The target is an Ig-like domain-containing protein from Clupeocephala: MLILFPSNTYLLLININCASCSCLHGTEELICTANLLVIPSKKPHFTQKLEDMDVCVGETSRFAVVVDGKPDPVILWYKDNILLAESSHFTFVYDDRECSLVILNAQSEDEGVYTCTAKNLAGSVSCKAELTVHTGE

The starting binder is a nanobody (VHH): QVQLQESGGGLVQAGGSLRLSCKASGITLSTYDTTWYRQAPGKERELVALIDRNGNTYTVDSVKGRFTISRDNVQNTVYLEMNNLKPEDTAVYYCNADLSDDDEDYWGQGTQVTVSS

Predicted structure:
Amino acid sequence: MLILFPSNTYLLLININCASCSCLHGTEELICTANLLVIPSKKPHFTQKLEDMDVCVGETSRFAVVVDGKPDPVILWYKDNILLAESSHFTFVYDDRECSLVILNAQSEDEGVYTCTAKNLAGSVSCKAELTVHTGE
Amino acid sequence: QVQLQESGGGLVQAGGSLRLSCKASGITLSTYDTTWYRQAPGKERELVALIDRNGNTYTVDSVKGRFTISRDNVQNTVYLEMNNLKPEDTAVYYCNADLSDDDEDYWGQGTQVTVSS
Repeated sequence: MLILFPSNTYLLLININCASCSCLHGTEELICTANLLVIPSKKPHFTQKLEDMDVCVGETSRFAVVVDGKPDPVILWYKDNILLAESSHFTFVYDDRECSLVILNAQSEDEGVYTCTAKNLAGSVSCKAELTVHTGE
Repeated sequence: QVQLQESGGGLVQAGGSLRLSCKASGITLSTYDTTWYRQAPGKERELVALIDRNGNTYTVDSVKGRFTISRDNVQNTVYLEMNNLKPEDTAVYYCNADLSDDDEDYWGQGTQVTVSS
């Protein structure tokens, strides 16, 4: 791998498991060092998966997962295989490794199968849960 | 043998447009999730856009409104249309196809995009 430095800088590549590159320019001594910083990738893994939920019409529902991965995974939320976007009805909350889908003012049409997919360059993983929405009892 | 072949990269001035292509052989992209990643020099490879097997699309905020991902099932090709390009979009762009929860994962070799000021 080739690493570029500011102008008038020489590149020296040293192969190691963890590397950073540095290069010093332009005296009677020329000292160049190169290290590669290798950040290990890790496929996403749910340490807490989605669980089925029951809510009443008009209530707020919160699906949450805890996910591990390097680099930090992108989290995609689906309802019945349709990708959800943030709106006045759906809010995505990310706090540390906890990722949540908040459904405000749940209605009967919110009932269905919800999927959380976590994806990074090392792979992807999904889990599913059902939301049941009850009318007033 | 599965192959993903990216093309369409090149040198473009800021504000310009490019369309990247990812053509697959050995798999049918419409049954996979297809993702464009990019890697700038000295930075981690990052997700840019995704089209899933159901046709849902996702783009990261930094390129939303400028980049569009699409799929042509007849050509077995996924595209990344890049508009209003900026110097910070300079990177090698990689195509990835995967199935969630499977260890089956395919990468192309990348195509260079360089945006000059």

The site lies mostly on the target's strands and adjoining loops. It includes a hydrophobic patch at Val74 and Leu76, a loop at Asn81 to Leu83, and a stretch from Thr117 to Ser126 that carries the positively charged Lys119. Residues are numbered sequentially along each chain, not by an antibody scheme. All structures and binding outcomes here come from computer prediction, and none has been measured.

In the starting design, the binder's CDR2 covers the hydrophobic patch with Leu50 and Tyr58 and reaches the loop with Asn56. Its CDR3 runs alongside target Ser124 to Ser126 and forms salt bridges from Asp98 to target Lys119 and from Asp103 to target Lys43. Framework residues Tyr37 and Trp107 rest against target Leu121. Every mutation below is in the binder, and each variant is built from the best design so far and compared with it.

We begin in CDR3 with Asp102 to Glu. The predicted affinity conferred by this mutation roughly equals that of the starting design. The aspartate only grazes target Lys43, while the glutamate residue hydrogen-bonds to it through its backbone. The longer side chain keeps the negative charge but forms no salt bridge, and the mutation is not kept.

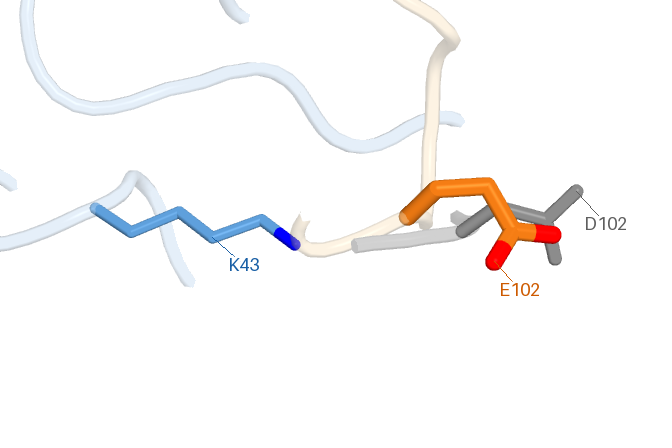
Asp102 to Glu beside target Lys43, with the old side chain in gray, the new one in orange and target residues in blue. These views use one predicted model apiece and draw its polar contacts as dashes; some don't hold up in repeat predictions, and the text doesn't count them.

With Asp101 to Tyr in place, predicted binding falls steeply. Asp101 of CDR3 pairs backbone to backbone with target Ser124, lies against Val125 and hydrogen-bonds to the backbone of Ser126. The tyrosine variant cannot be placed reliably on the target. A bulky ring probably disturbs the close approach that these bonds require, so Asp101 stays.

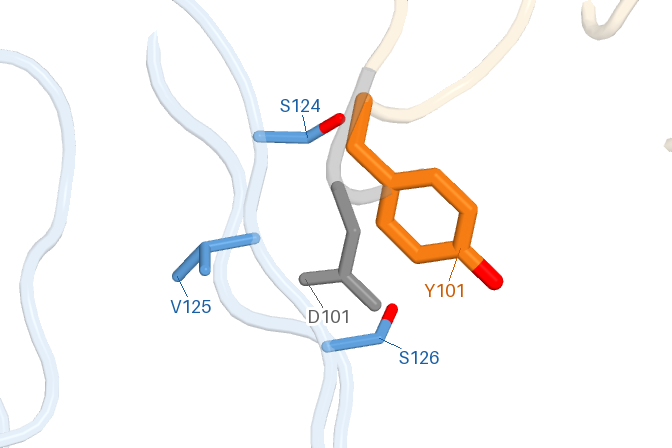
Asp101 to Tyr, shown with target Ser124, Val125 and Ser126.

In the Ser100 to Phe variant, predicted recognition of the target is much poorer. This CDR3 serine hydrogen-bonds to target Ser126, and with phenylalanine the model finds no convincing arrangement of the complex. The ring cannot replace that bond and may be too large for the space. The serine is retained.

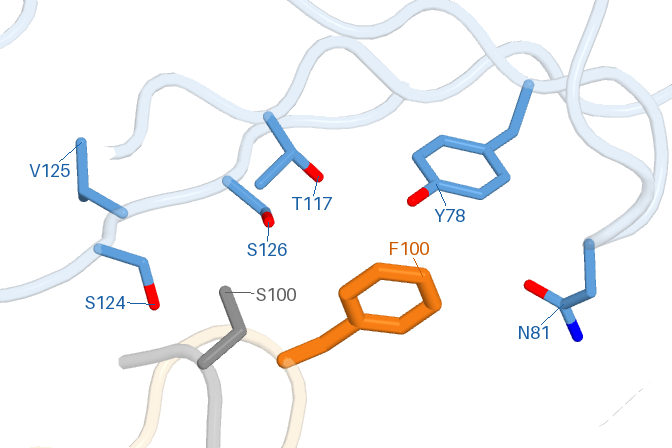
Ser100 to Phe, with target residues including Tyr78, Thr117 and Ser124 to Ser126.

For the Leu99 to Ile variant, the predicted affinity improves. Either side chain at this CDR3 position merely brushes target Ser124, so the contacts do not explain the gain. Isoleucine branches closer to the backbone and might steady the loop, though that is conjecture. This variant becomes the best design so far.

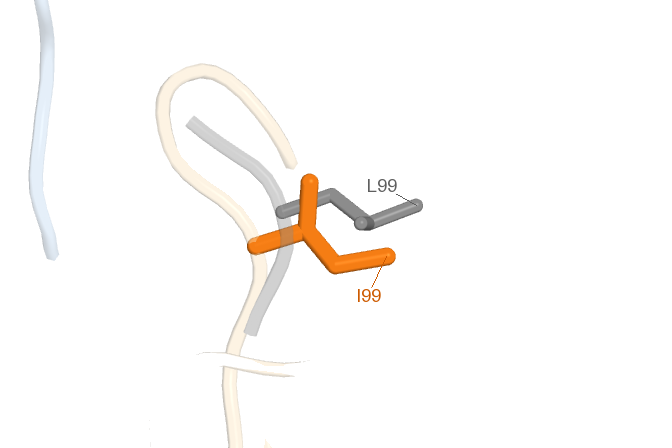
Leu99 to Ile, with no target residue near enough to be drawn.

The next variant combines Tyr58 to Ser in CDR2 with Ser100 to Asp in CDR3, and its predicted affinity trails far behind that of the best design so far. No dependable binding geometry emerges. A serine is too small to cover target Val74 and Leu76 as Tyr58 does, and Asp100 puts a charge where a neutral hydroxyl bonded to target Ser126. Either change could be responsible, and both are dropped.

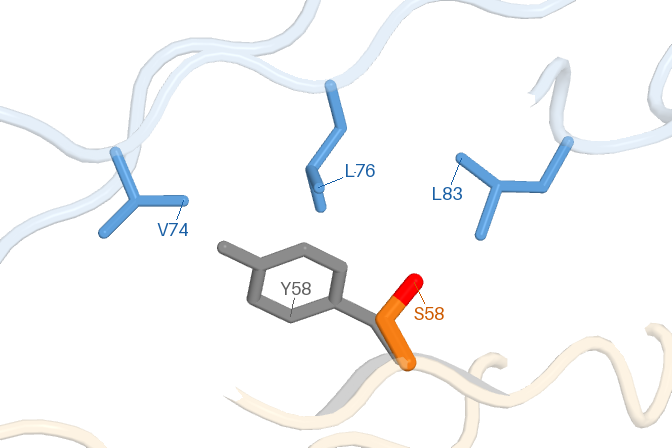
Tyr58 to Ser near target Val74, Leu76 and Leu83, with the variant laid onto the earlier design's pose.

With Asp103 to Glu in CDR3, predicted binding stays about level. The salt bridge to target Lys43 disappears, and the glutamate finds no lasting partner. Elsewhere, binder Tyr37 gains contact with target Asn120. The bridge seems to contribute little, as is common for charge pairs exposed to water, although the new contact could mask a loss. Asp103 remains.

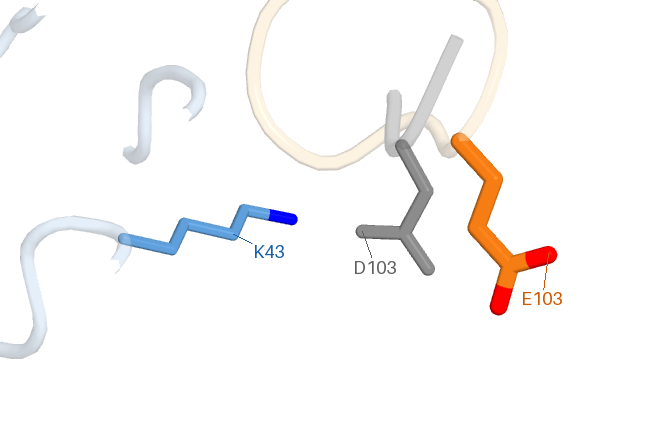
Asp103 to Glu, shown with target Lys43.

When Asp98 to Arg and Asp102 to Trp are made together in CDR3, predicted recognition is far poorer, and the binder's placement becomes uncertain. Asp98 pairs with target Lys119 and hydrogen-bonds to Ser124, so arginine would set one positive charge against another. That repulsion is a plausible cause, but the large tryptophan near target Lys43 may also interfere. Neither mutation is kept.

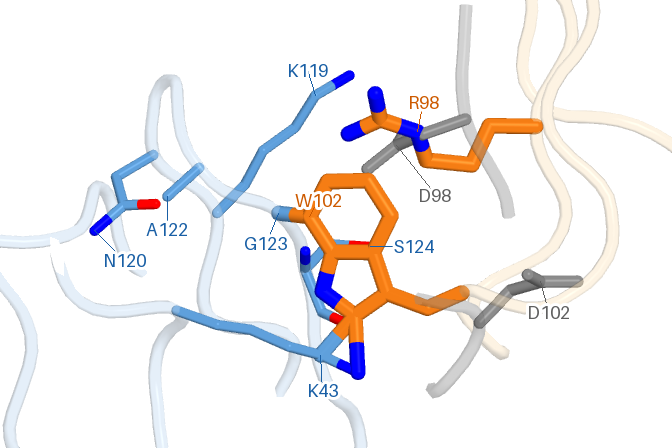
Asp98 to Arg and Asp102 to Trp, with target residues including Lys43, Lys119 and Ser124.

For the variant carrying Leu50 to Gly in CDR2 and Asp98 to Leu in CDR3, the predicted affinity declines sharply. The model no longer settles on a trustworthy complex. Glycine removes the side chain that rests on target Leu76 and Lys119, while leucine at 98 can form neither the salt bridge to Lys119 nor the side-chain hydrogen bond to Ser124. The lysine thus stands to lose both nonpolar cover and a countercharge. We cannot separate these effects, and the pair is discarded.

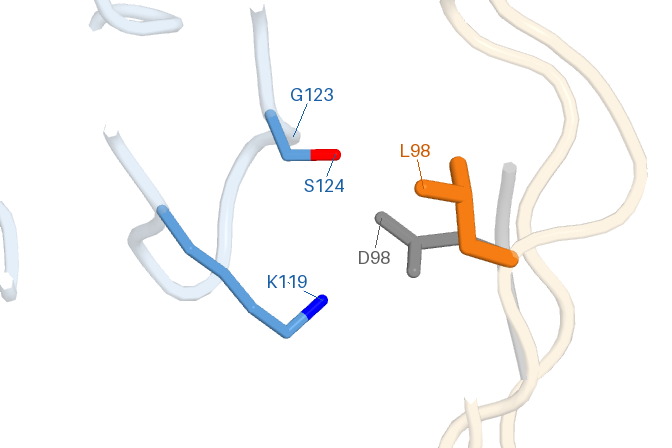
Asp98 to Leu near target Lys119, Gly123 and Ser124, with the variant laid onto the earlier design's pose.

The predicted affinity conferred by Ser100 to Arg trails that of the best design so far. The serine hydrogen-bonds to both the side chain and the backbone of target Ser126. Arginine instead reaches across to target Tyr78, hydrogen-bonding to it and lying against it and Thr117. These contacts apparently do not repay the loss at Ser126, perhaps because a long, flexible side chain is costly to hold still. Ser100 stays.

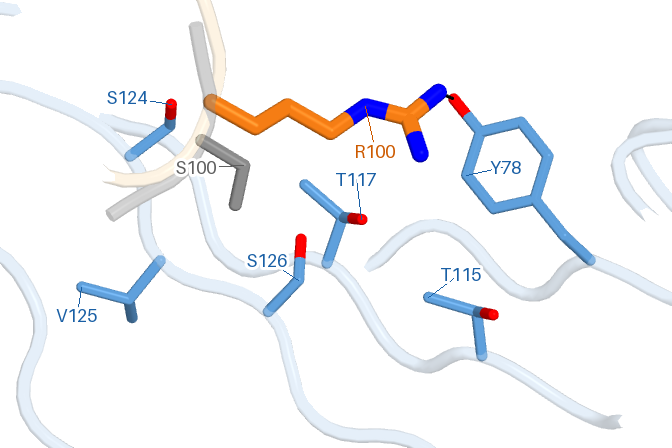
Ser100 to Arg, with target residues including Tyr78, Thr117 and Ser126.

With Leu50 to Asp and Tyr58 to Phe both in CDR2, predicted binding falls a long way, and no reliable fit is found. Phenylalanine preserves the ring that covers target Val74 and Leu76. Aspartate, although it might attract target Lys119, brings a charge against the nonpolar Leu76. Chemistry makes it the likelier culprit, but this variant alone cannot show that. Both mutations are set aside.

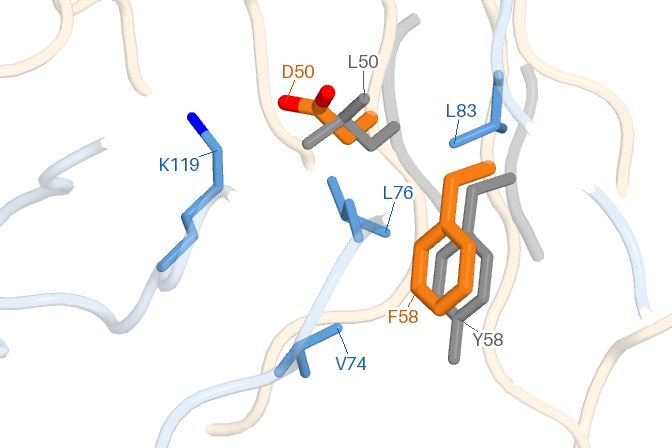
Tyr58 to Phe and Leu50 to Asp, shown with target Val74, Leu76, Leu83 and Lys119.

In the variant with Asn54 to Trp and Asn56 to Gln, both in CDR2, predicted recognition is better. Asn54 scarcely reaches target Asn81, whereas tryptophan lays its broad ring against Asn81 and Tyr78. Gln56 preserves what the asparagine did, hydrogen-bonding to the backbone of target Asn81 and Leu83 and nestling against Ile82 and Leu83. The added aromatic contact is a reasonable explanation, though neither mutation is tested alone. Both are carried forward in what is now the best design so far.

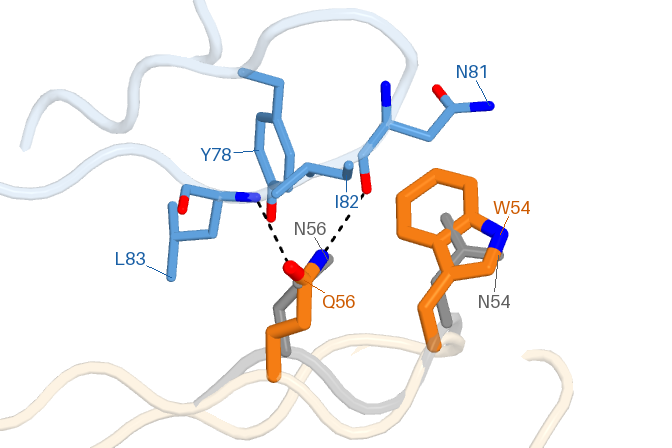
Asn56 to Gln and Asn54 to Trp, shown with target Tyr78, Asn81, Ile82 and Leu83.

For the variant pairing Asp52 to Tyr in CDR2 with Asp101 to Val in CDR3, the predicted affinity declines severely. Asp52 hydrogen-bonds to target Tyr78, and Asp101 holds against target Ser124 to Ser126. With both replaced, the model cannot position the binder with confidence. Tyrosine may crowd Tyr78, and valine has no polar group to offer the serine-rich strand. Their shares of the loss are unknown, and both aspartates stay.

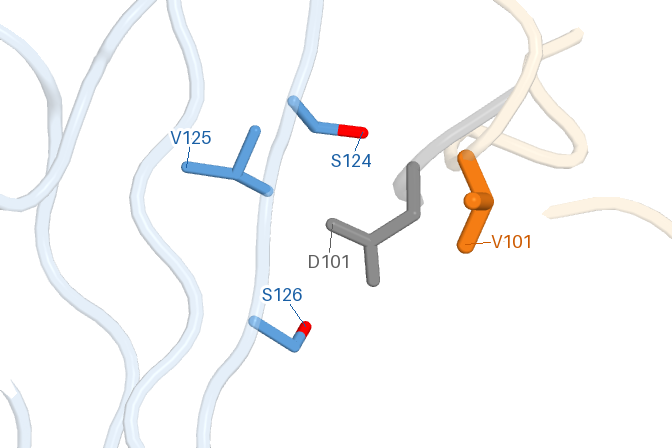
Asp101 to Val beside target Ser124, Val125 and Ser126, with the variant laid onto the earlier design's pose.

The predicted affinity conferred by Ser100 to Val exceeds that of the best design so far. Valine gives up the serine's hydrogen bond to target Ser126 but fits against Thr117, Ser124, Val125 and Ser126. Its neighbor in the binder, Asp101, now touches and hydrogen-bonds to the Ser126 side chain, while binder Asn96 loses its bond to target Lys119. Set beside phenylalanine and arginine, valine suggests a shallow space that suits a compact nonpolar group. Val100 is carried forward.

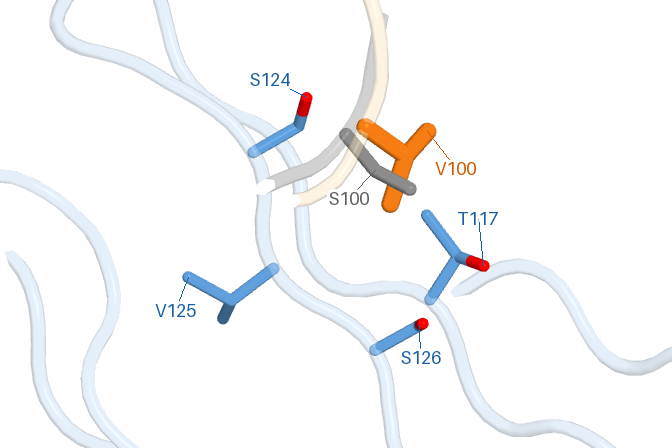
Ser100 to Val, shown with target Thr117, Ser124, Val125 and Ser126.

With Val100 to Gln in place, predicted binding falls. Glutamine touches target Thr117 and hydrogen-bonds to it, but abandons the contacts with Ser124 to Ser126. Like arginine, it reaches away from that stretch, and a new hydrogen bond seems a poor exchange for a close fit. Valine stays.

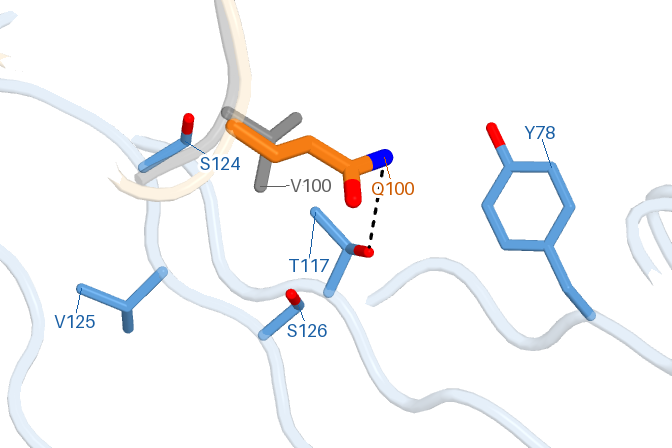
Val100 to Gln, with target Tyr78, Thr117 and Ser124 to Ser126.

In the Asp101 to Pro variant, predicted recognition is much poorer. The aspartate's hydrogen bonds and close contacts along target Ser124 to Ser126 vanish, and proline makes no persistent contact in their place. Binder Val100 also loses touch with target Thr117. Proline lacks both a backbone NH and a carboxylate, and it restricts the shape of the chain. Together with the tyrosine result, this suggests that the position needs a small polar residue able to lie close along the strand. Asp101 is retained.

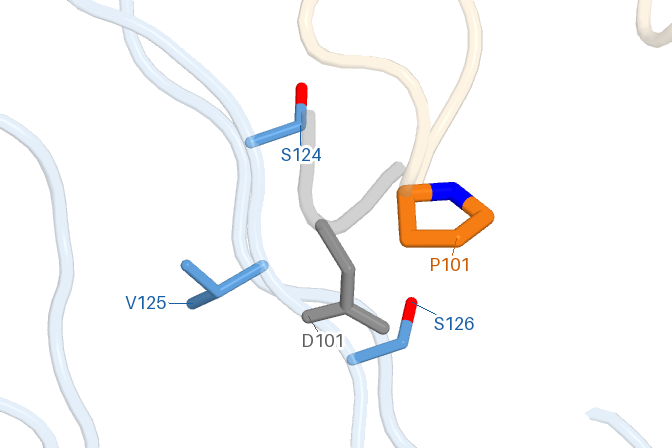
Asp101 to Pro, shown with target Ser124, Val125 and Ser126.

For the variant with Ile99 to Val and Asp103 to Ala, the predicted affinity holds about steady. Valine, like isoleucine, only skims target Ser124, and alanine gives up the salt bridge to target Lys43. This agrees with the glutamate result in suggesting that the bridge is dispensable. With no clear gain, neither mutation is adopted.

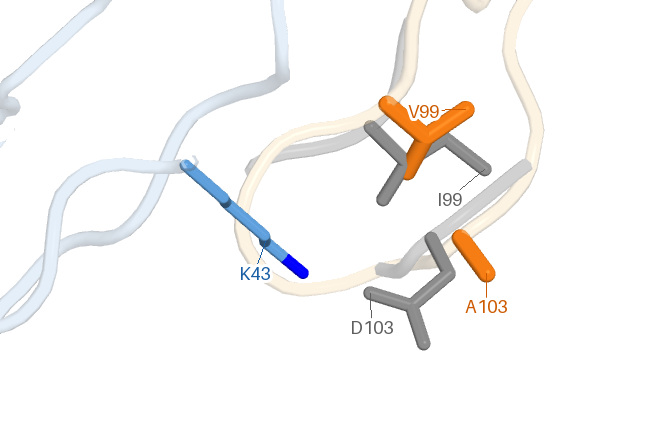
Asp103 to Ala and Ile99 to Val, shown with target Lys43.

Leu50 to Met together with Tyr58 to Phe confers a predicted affinity about equal to that of the best design so far. Methionine takes over the contacts with target Leu76 and Lys119, phenylalanine still covers Val74 and Leu76, and binder Tyr37 gains contact with target Asn120. The hydroxyl of Tyr58 therefore looks unnecessary, which points further toward Asp50 as the problem in the earlier pairing with Phe58. Leu50 and Tyr58 remain.

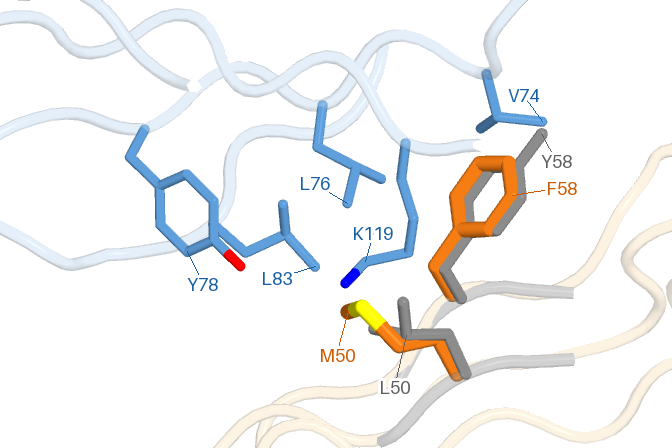
Tyr58 to Phe and Leu50 to Met, with target residues including Val74, Leu76 and Lys119.

With Gln56 to Trp in place, predicted binding falls markedly. Tryptophan still lies against target Ile82 and Leu83 and hydrogen-bonds to the backbone of Asn81, but the bond to the backbone of Leu83 is lost. An amide can both donate and accept hydrogen bonds, whereas the indole NH only donates. That difference, perhaps with the added bulk, may account for so large a drop. Gln56 stays.

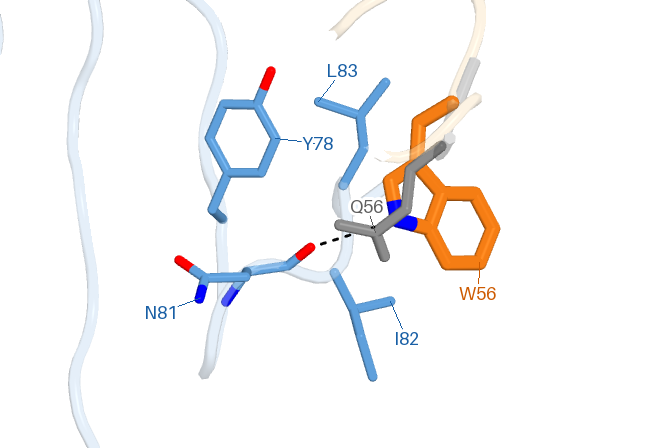
Gln56 to Trp, shown with target Tyr78, Asn81, Ile82 and Leu83.

The best design overall carries Asn54 to Trp, Asn56 to Gln, Leu99 to Ile and Ser100 to Val. It is predicted to bind far better than the starting design, and its interface is modelled with confidence.

Its sequence is: QVQLQESGGGLVQAGGSLRLSCKASGITLSTYDTTWYRQAPGKERELVALIDRWGQTYTVDSVKGRFTISRDNVQNTVYLEMNNLKPEDTAVYYCNADIVDDDEDYWGQGTQVTVSS

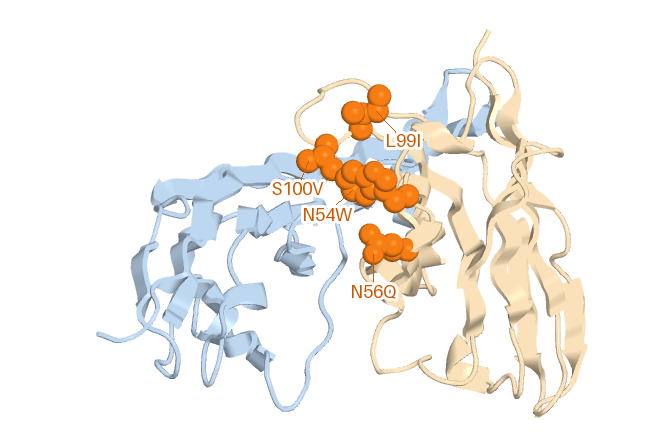
The final complex, with the target in pale blue, the binder in pale orange and the side chains that differ from the start as orange spheres.

What does this target want from a binder? In CDR3, the predictions favor a compact nonpolar side chain at 100 and aspartate at 101, together fitting closely along target Ser124 to Ser126. They disfavor long or aromatic residues at 100, and tyrosine or proline at 101. Isoleucine is preferred to leucine at 99, although it hardly meets the target.

In CDR2, they favor a hydrophobic chain at 50, either leucine or methionine, and an aromatic ring at 58 over target Val74 and Leu76. They also favor tryptophan at 54, against target Tyr78 and Asn81, combined with glutamine at 56, whose amide bonds to the loop's backbone. Tryptophan at 56 is best avoided.

Target Lys119 appears to want acidic partners, supplied in the final model by binder Asp98 and by Asp33 of CDR1. The predictions argue for keeping Asp98 and Asp52 and against small or charged residues at 50 and a small one at 58, although that evidence comes from paired mutations. The salt bridge to target Lys43 seems optional. The predicted interface depends more on close fit along the strand, cover for the hydrophobic patch and hydrogen bonds to the target's backbone.